# Designing a nanobody against Bacillales adenylate kinase, one mutation at a time

The target is adenylate kinase from Bacillales, and the binder is a nanobody.

Target sequence: MLYVIGGASRGGKTTAAKRLATEAEISYFSLDYLMMGIANGIPELGVYPTEGDLKTALRMWPIVDPLMTAMVENGIDYTIEGVQLVPRFVAEFERKHAGMVRSCFLGVAELDVEESAETMKRYSAQTENDGLAELDGSELIVELKRIKTDSIRIKEECAAYRLAYYESSADFHKAIDSAIAYLLRKS

Starting nanobody: QVQLVESVGGLVQPGDSLRLSCAASGPTRRIKTTAWFRQVPGKEREFVSHINSNGRTNYADSVEGRFTISRDSAKRTVYLQMNTLAPEDTAAYYCAATRYPFTTKLHPKHLESWGQGTLVTVSS

Modelled complex:
């Protein structure tokens, strides 16, 4: 089974992928590393992470699609996670490989931006991977609004393409639990 | 947002040396790569050198062996030591930065923040 976990930044994708690895022994790969591998190793493909997640996802899909196809055809359990997963493309991929792919999206479409900014400043010493807590208050608000806007678009696309979407802004761990239960369902 | 300020450039003679500095302020922990580019009027910005947060460096072929990029993390400053300057090195020099850890030669589209630039003139 190929597991595909999309969504906006900070939606819980990596947390969900790590739990699949520890609890179900399903290995995972982040598309962030494929993105950097392409940007460094094959710069002529024009993958520029600075141009945003959607442009990057469109540029990467001709590589990501056959990568995931090879995993499906190999028949092993594996997880792909990333912000570089477009709901429409994932839905088309699921339909093409019916019964071999399970996907979901995690997001923060209902994020309270101001409350979240305050919480991040209070807990900055616990998570520093993305550097958001280093931003000043106004810059942090702008970035959180961007993440929320991306999540709203993803949630709407998931509804349109009948993909599973889990809201992680209110109860993060419950959203992750629900996503994992969905992905690991017996039927 | 990251702000970048280059030192004052200068007018020098062929064979002279000059050191440029780039001081960073704001959310500098987000910086994973700092680069120097240069631009001759009427041409595109040309990659000169970069250093990433792991200390790995890269140089354009035209400057390798003559220019050295370095970082003083305590001062949040990146330096470009330019030795054996030639008239061909005459350009506006720009400091730039990105959150992505690059290891290869860069295109301007790889960078997220840019300094205002500083003029280096090597007389002929």
């Amino acid at each position: 089974m190929l597991y595909v976990i999309g969504g906006a930044s900070r939606g819980g994708k990596t947390t969900a992928a790590k739990r699949l690895a520890t609890e179900a022994e399903i290995s995972y790969f982040s598309l962030d590393y494929l993105m950097m591998g392409i940007a460094n190793g094959i710069p002529e493909l024009g993958v520029y992470p600075t141009e945003g997640d959607l442009k990057t996802a469109l540029r990467m899909w001709p590589i990501v699609d056959p990568l995931m196809t090879a995993m499906v055809e190999n028949g092993i359990d594996y997880t792909i996670e990333g912000v570089q997963l477009v709901p429409r493309f994932v839905a088309e991929f699921e339909r093409k490989h019916a019964g071999m792919v399970r996907s979901c999206f995690l997001g923060v479409a209902e994020l309270d931006v101001e409350e979240s900014a305050e919480t991040m400043k209070r807990y900055s010493a616990q998570t520093e991977n993305d550097g958001l807590a280093e931003l000043d208050g106004s810059e942090l608000i702008v970035e959180l609004k961007r993440i929320k806007t991306d999540s709203i678009r993803i949630k709407e696309e998931c509804a349109a393409y009948r993909l599973a979407y889990y809201e992680s802004s209110a109860d993060f761990h419950k959203a992750i639990d629900s996503a994992i239960a969905y992905l690991l369902r017996k039927s | 947002q990251v702000q970048l300020v280059e030192s004052v450039g200068g007018l020098v003679q062929p064979g002279d040396s000059l050191r440029l500095s780039c001081a960073a302020s704001g959310p500098t922990r987000r910086i994973k790569t700092t680069a120097w580019f240069r631009q001759v009027p009427g041409k595109e910005r040309e990659f000169v050198s970069h250093i990433n947060s792991n200390g790995r460096t890269n140089y354009a072929d035209s400057v390798e062996g003559r220019f050295t990029i370095s970082r003083d993390s305590a001062k949040r400053t990146v330096y470009l030591q330019m030795n054996t300057l030639a008239p061909e090195d005459t350009a506006a020099y720009y400091c730039a930065a990105t959150r992505y850890p690059f290891t290869t030669k860069l295109h301007p589209k790889h960078l997220e923040s840019w300094g205002q630039g500083t003029l280096v003139t090597v007389s002929s």

Every structure and every effect on binding below is computed, so treat them as a model's reasonable guesses rather than as measurements.

## Y100R/F102I

The first candidate changes two residues in the binder's third CDR loop (CDR3), and it is far inferior to the parent sequence by the score. In the parent, Y100 lies against the target's M35, M36, P49 and T50, while F102 packs on M36. For the double mutant the model finds no placement it trusts, so there are no new contacts to read. A likely reason is that arginine brings a charge to a largely greasy patch, but F102I also removes an aromatic ring, and the pair can't be separated. The parent sequence is unchanged.

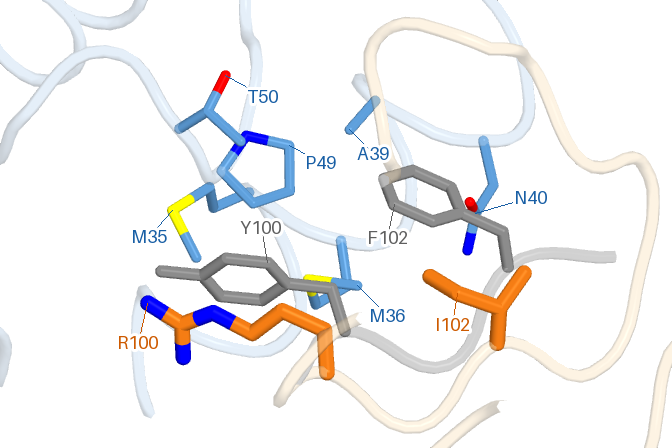
Close-up of Y100R and F102I, with the old side chains in gray, the new ones in orange and the target's M35, M36, A39, N40, P49 and T50 in blue. In every panel, a dashed line is a polar contact in that particular model; a bond that most other predictions lack is treated as absent in the text.

## T103L/L111T

Both mutations are again in CDR3, and the candidate is predicted to be inferior. T103 of the parent reaches the target's N40 twice, with one hydrogen bond from its backbone and one from its side chain. L111 has only a marginal contact with T50. No reliable pose comes out for the mutant. Leucine cannot hydrogen-bond through its side chain, which may explain the loss, although L111T could share the blame. The parent sequence stays.

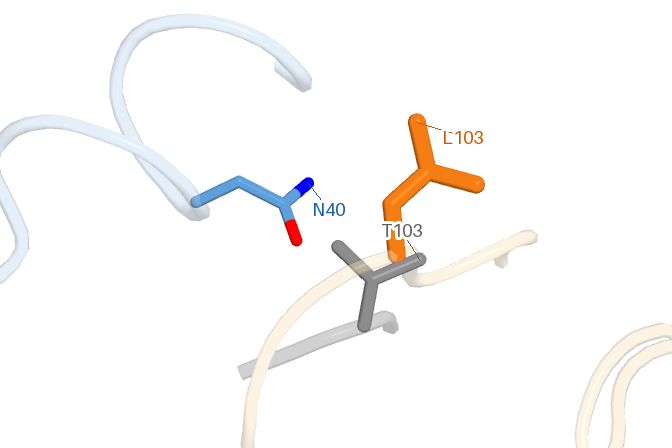
Close-up of T103L beside the target's N40.

## R30N/T103K

This candidate pairs a mutation in the first CDR loop (CDR1) with one in CDR3, and it scores as inferior. In the parent, R30 packs on the target's G131 and its backbone hydrogen-bonds to E134, while T103 holds N40 as before. The mutant's binding mode is left unresolved. Asparagine is shorter than arginine and uncharged, and lysine is much bulkier than threonine, so either swap could plausibly hurt. Neither is carried forward.

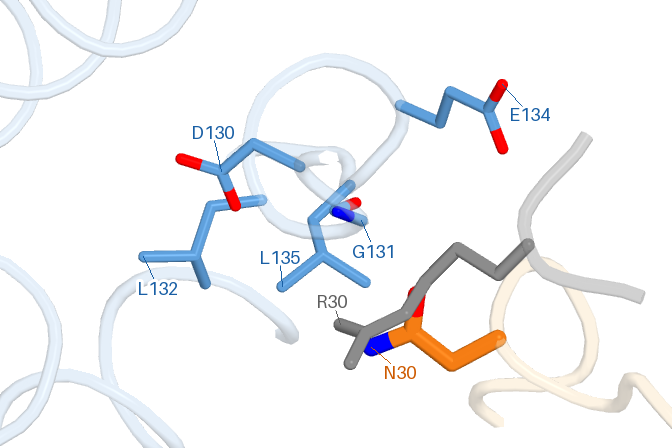
Close-up of R30N with the target's D130, G131, L132, E134 and L135.

## Y100H/F102Q

Here the two CDR3 aromatics change together once more, and the result is far inferior to the parent sequence. The starting contacts are Y100 on M35, M36, P49 and T50, and F102 on M36. The model gives no dependable pose for the mutant. Histidine keeps a ring, but a smaller and more polar one, and glutamine puts a polar group where phenylalanine met a methionine. That added polarity is a reasonable suspect, with the credit still split between two positions. The parent is kept.

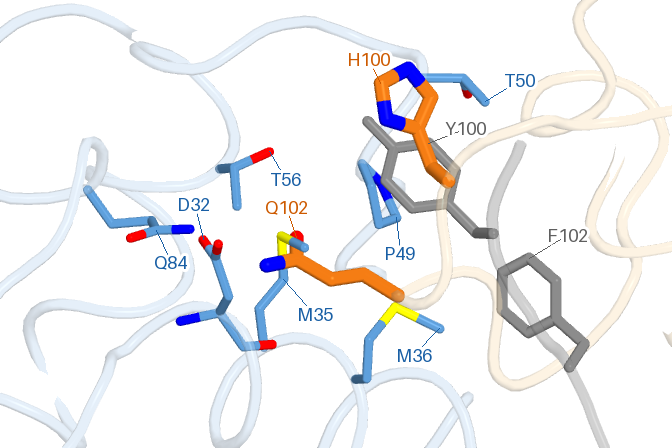
Close-up of Y100H and F102Q, the variant laid onto the earlier design's pose, with the target's D32, M35, M36, P49, T50, T56 and Q84.

## Y100E/L111T

By the score, this CDR3 pair is far inferior as well. Y100 gives up its broad packing on the two methionines, P49 and T50, and L111 its slight touch on T50. What replaces them is unknown, since the predicted complex isn't trustworthy. Glutamate is negatively charged and has no ring, which suits a methionine-rich surface poorly, so it is the likelier culprit, though the pairing leaves that unproven. The parent sequence carries on as it was.

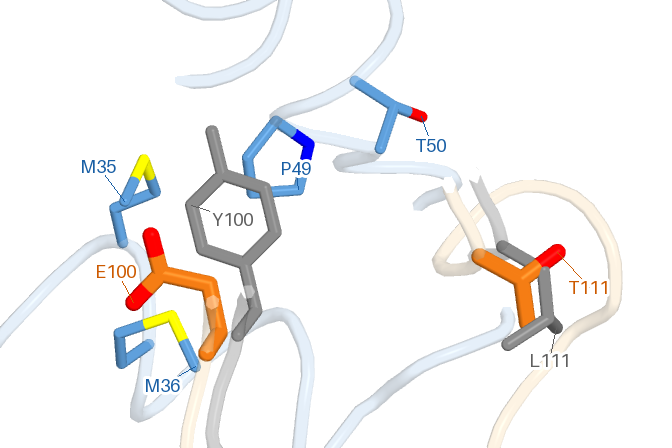
Close-up of Y100E and L111T with the target's M35, M36, P49 and T50.

## E112L

A single mutation at the end of CDR3 gives an inferior candidate. E112 packs on the target's T50 in the parent, and with leucine there the model no longer commits to a pose. Leucine is similar in size but lacks the charge, so the acid group may matter. The contacts show no charged partner for it on the target, however, so they don't really explain the result. E112 stays.

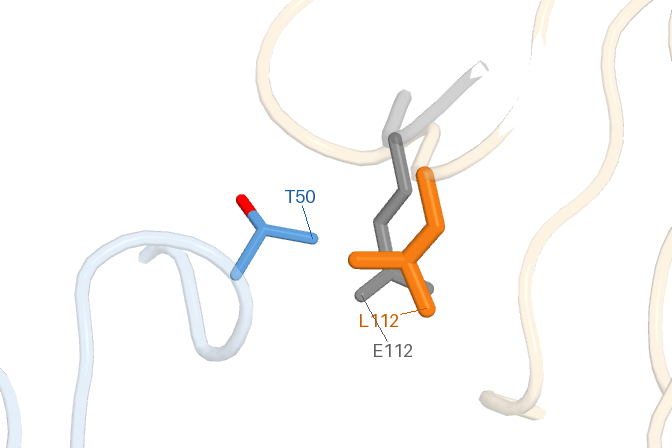
Close-up of E112L beside the target's T50.

## L111V/E112D

These two neighboring mutations leave the candidate about level with the parent sequence. V111 keeps the same faint contact with T50 that L111 had, and D112, being shorter, slips from packing on T50 to a marginal touch. Elsewhere, the binder's R29 gains a salt bridge with the target's E134, and F102 now packs on A39 and N40. Both swaps are conservative, one greasy for greasy and one acid for acid, which fits the flat outcome. With no gain, neither mutation is adopted.

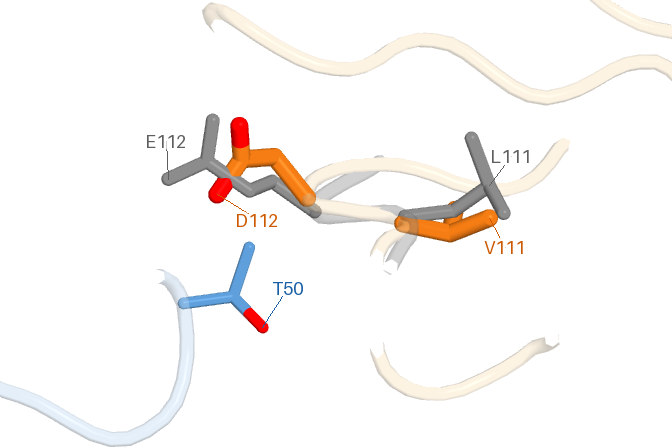
Close-up of E112D and L111V beside the target's T50.

## Y100M

Now position 100 changes alone, and the candidate is inferior. Tyrosine's contacts with M35, M36, P49 and T50 are the ones at stake, and the mutant has no convincing pose to compare them with. Methionine is greasy and uncharged, so neither charge nor polarity can account for this loss. What it lacks is the aromatic ring and the hydroxyl, and one or both probably matter here. Y100 remains in the parent.

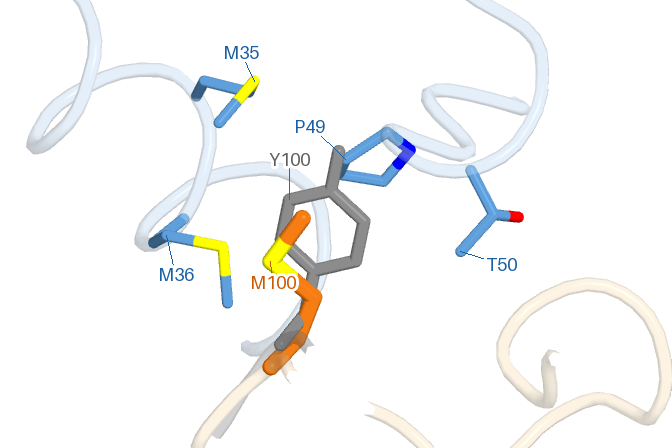
Close-up of Y100M with the target's M35, M36, P49 and T50.

## T104H

This single CDR3 mutation is far superior to the parent sequence by the score. T104 only packs on the target's N40. H104 still packs there and adds a hydrogen bond from its backbone to N40. Around it, K105 gains a backbone hydrogen bond to N40, F102 packs on N40, and R29 forms a salt bridge with E134. The costs are Y100's packing on M35 and T103's side-chain hydrogen bond to N40. Histidine's larger, aromatic side chain may simply cover N40 better. T104H is carried forward, and the parent sequence now includes it.

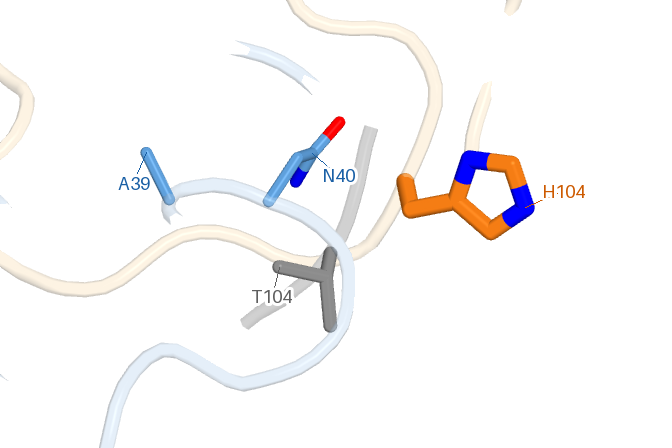
Close-up of T104H with the target's A39 and N40.

## L106N

In the new background, this CDR3 mutation scores about the same as its parent. L106 had only a glancing contact with N40, and N106 has no steady contact with the target at all. T103 regains its side-chain hydrogen bond to N40, while K105 loses its backbone one. A residue that contributes so little contact plausibly has little to lose. L106 is retained.

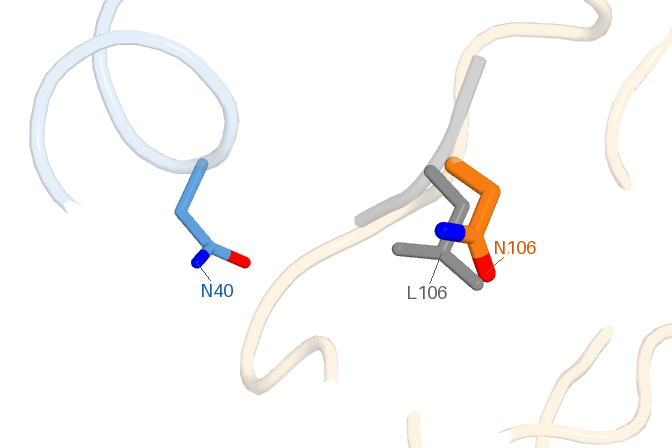
Close-up of L106N beside the target's N40.

## H110D

This candidate, mutated late in CDR3, is far inferior. H110 packs on the target's Y48, and its side chain hydrogen-bonds to the backbone of A39. D110 keeps the packing but not the bond. R29 also loses a hydrogen bond to the backbone of E128, F102 its packing on N40, and K105 its backbone bond to N40, with only T103's side-chain bond to N40 gained. Aspartate brings a negative charge, and the contacts show no positive target residue to balance it, which may be the problem. H110 stays for now.

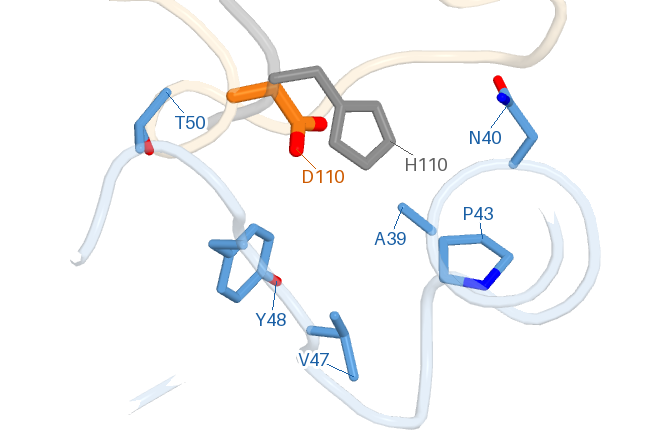
Close-up of H110D with the target's A39, N40, P43, V47, Y48 and T50.

## T103L

T103L is tested alone this time, with H104 in place, and it proves far inferior to the parent sequence. In this parent T103 has just its backbone hydrogen bond to N40, and the mutant yields no pose worth interpreting. Leucine is bulkier than threonine and purely greasy, a poor match for the polar N40. That is an inference, but the harm itself now belongs to this one mutation. T103 is kept.

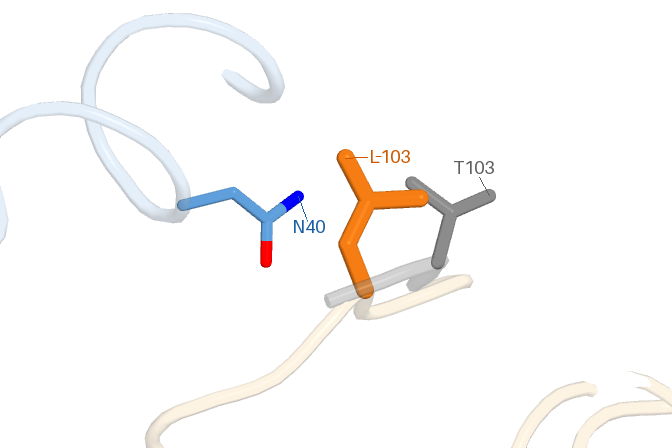
Close-up of T103L beside the target's N40.

## T103D/K109M

Another CDR3 pair, and another far inferior score. D103 retains the backbone hydrogen bond to N40. M109 still packs on Y48 and keeps its backbone bond to T50, but the salt bridge between K109 and the target's E51 becomes mere packing. H104 exchanges its backbone bond to N40 for a side-chain bond to the backbone of A39, and R29 and F102 lose contacts with E128 and N40. Swapping a positive charge for a neutral side chain opposite E51 is a plausible cost, but T103D may matter as much. The parent is unchanged.

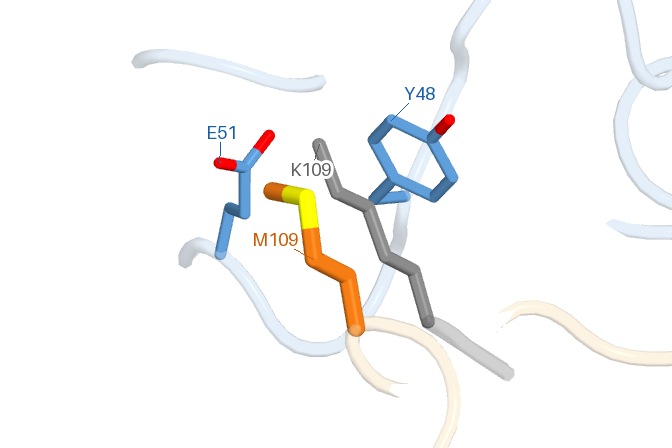
Close-up of K109M with the target's Y48 and E51.

## R29Q/T103G

One mutation in CDR1 and one in CDR3 make this candidate far inferior. R29 is well engaged in the parent: it packs on E134, forms a salt bridge with it, hydrogen-bonds to it through its backbone, and reaches the backbone of E128 with its side chain. T103 contributes its backbone bond to N40. The mutant's pose is too uncertain to show what survives. Glutamine has no charge to offer E134, a likely weakness, but T103G is not exonerated. Both original residues remain.

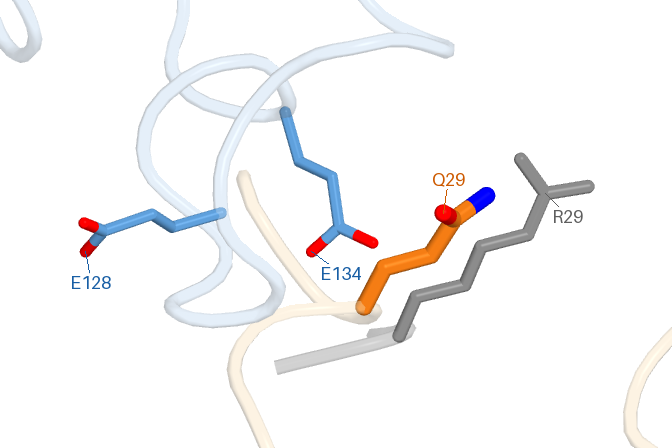
Close-up of R29Q with the target's E128 and E134.

## H107M

This CDR3 mutation is far inferior to the parent sequence, even though M107 packs on Y48 just as H107 did. P101 gains packing on M36 and a backbone bond to N40, and F102 gains P49. Against that, F102 no longer packs on N40, H104 loses its backbone bond there, and R29 lets go of the backbone of E128. Methionine lacks histidine's aromatic ring, which may matter beside a tyrosine, but the contacts at this position don't settle it. H107 stays.

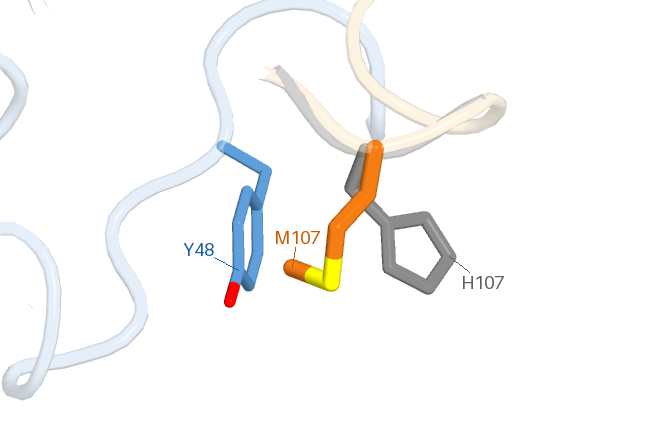
Close-up of H107M beside the target's Y48, the old binder laid onto the new pose.

## P101Q/H110N

This pair of CDR3 mutations is superior to the parent sequence. P101 only grazes M36, and Q101 grazes both M36 and N40. N110 still packs on Y48 but gives up histidine's side-chain bond to the backbone of A39. Nearby, F102 adds packing on A39, T103 regains its side-chain bond to N40, and K105 now pairs backbone to backbone with N40, while R29 loses E128. Asparagine is neutral, unlike the aspartate that fails at 110, which may be why it is tolerated. Which mutation brings the gain is unknown. Both are carried forward, alongside T104H.

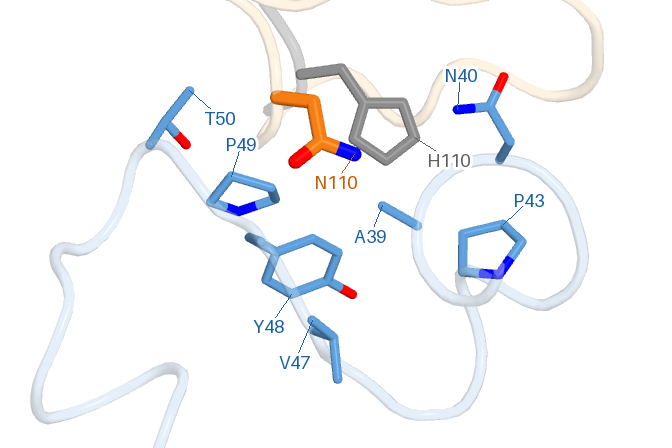
Close-up of H110N with the target's A39, N40, P43, V47, Y48, P49 and T50.

## F102Y

Adding a single hydroxyl to F102 gives an inferior candidate. F102 packs on M36, A39 and N40, and Y102 keeps M36 and N40 but loses A39. K105 gains a backbone bond to N40 but drops its side-chain bond to the backbone of G41, and N110 no longer packs on Y48. The extra polar group probably fits poorly beside M36 and A39. Phenylalanine stays.

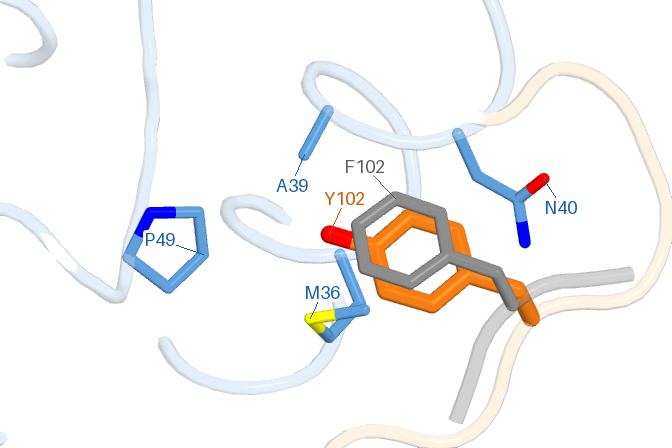
Close-up of F102Y with the target's M36, A39, N40 and P49.

## H104T

This mutation returns position 104 to its original threonine, and the candidate is far inferior. H104 packs on N40 and bonds to it through its backbone, whereas T104 has only a side-chain bond to N40's backbone. F102 loses its packing on N40, and K105 loses its bonds to N40 and G41. New bonds from R30 to the backbone of D130 and from Q101's backbone to N40 don't compensate. Threonine's smaller side chain likely covers N40 less well. H104 is kept.

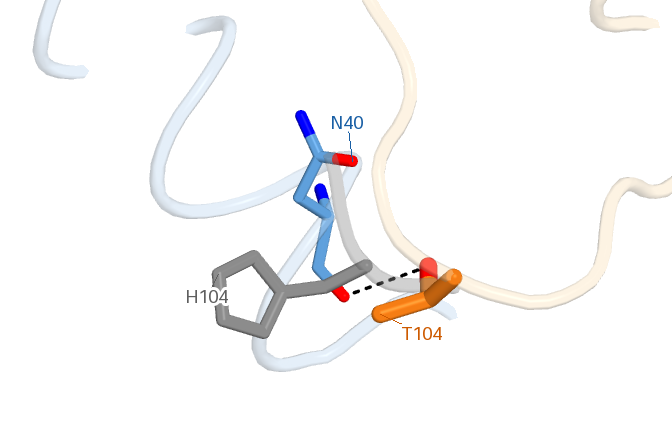
Close-up of H104T beside the target's N40.

## The best design

The best design overall is the starting nanobody with P101Q, T104H and H110N, and it is predicted to be far superior to the start.

Final sequence: QVQLVESVGGLVQPGDSLRLSCAASGPTRRIKTTAWFRQVPGKEREFVSHINSNGRTNYADSVEGRFTISRDSAKRTVYLQMNTLAPEDTAAYYCAATRYQFTHKLHPKNLESWGQGTLVTVSS

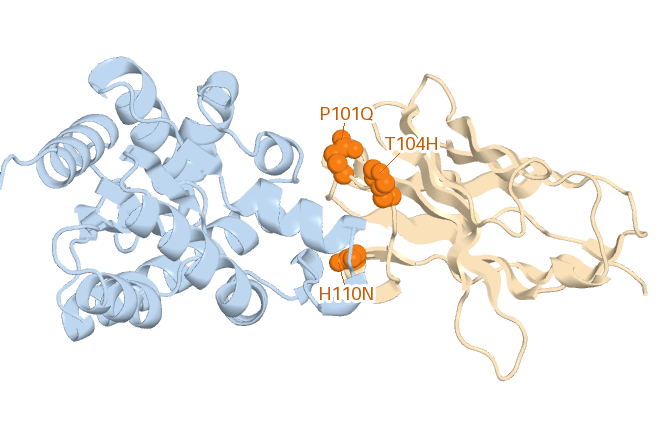
The whole final complex, with the target in pale blue, the binder in pale orange and the side chains that differ from the start as orange spheres.

## What this target wants from a binder

The predictions favor a CDR3 built around the target's N40. Position 104 is the clearest case: histidine is far better than threonine when introduced, and far worse when removed. Next to it, threonine at 103 looks best left alone. Leucine fails there by itself, and lysine, aspartate and glycine appear only in losing pairs.

Beside N40, the surface formed by M35, M36, A39, P49 and T50 favors aromatic side chains. Y100 should stay tyrosine, since even methionine is worse, and arginine, histidine and glutamate all sit in far inferior pairs. F102 should stay phenylalanine: tyrosine is worse alone, while isoleucine and glutamine were tried only alongside changes at 100.

Around Y48, histidine suits position 107 and methionine does not. Position 110 seems to want a neutral polar residue, with asparagine acceptable in a winning pair and aspartate strongly disfavored.

The target's acidic residues favor positive partners: R29 faces E134, K105 faces E44, and K109 faces E51 in some of the models. The support is softer here, because R29 and K109 were changed only in pairs and K105 never was. R30 likewise has only one paired test.

Some positions are forgiving. L106 accepts asparagine, and L111V with E112D costs nothing, though E112L does, so an acid at 112 is the safer choice. Above all, avoid putting new negative charge at 100, 103 or 110. All three attempts score far worse, although only the one at 110 was tested alone.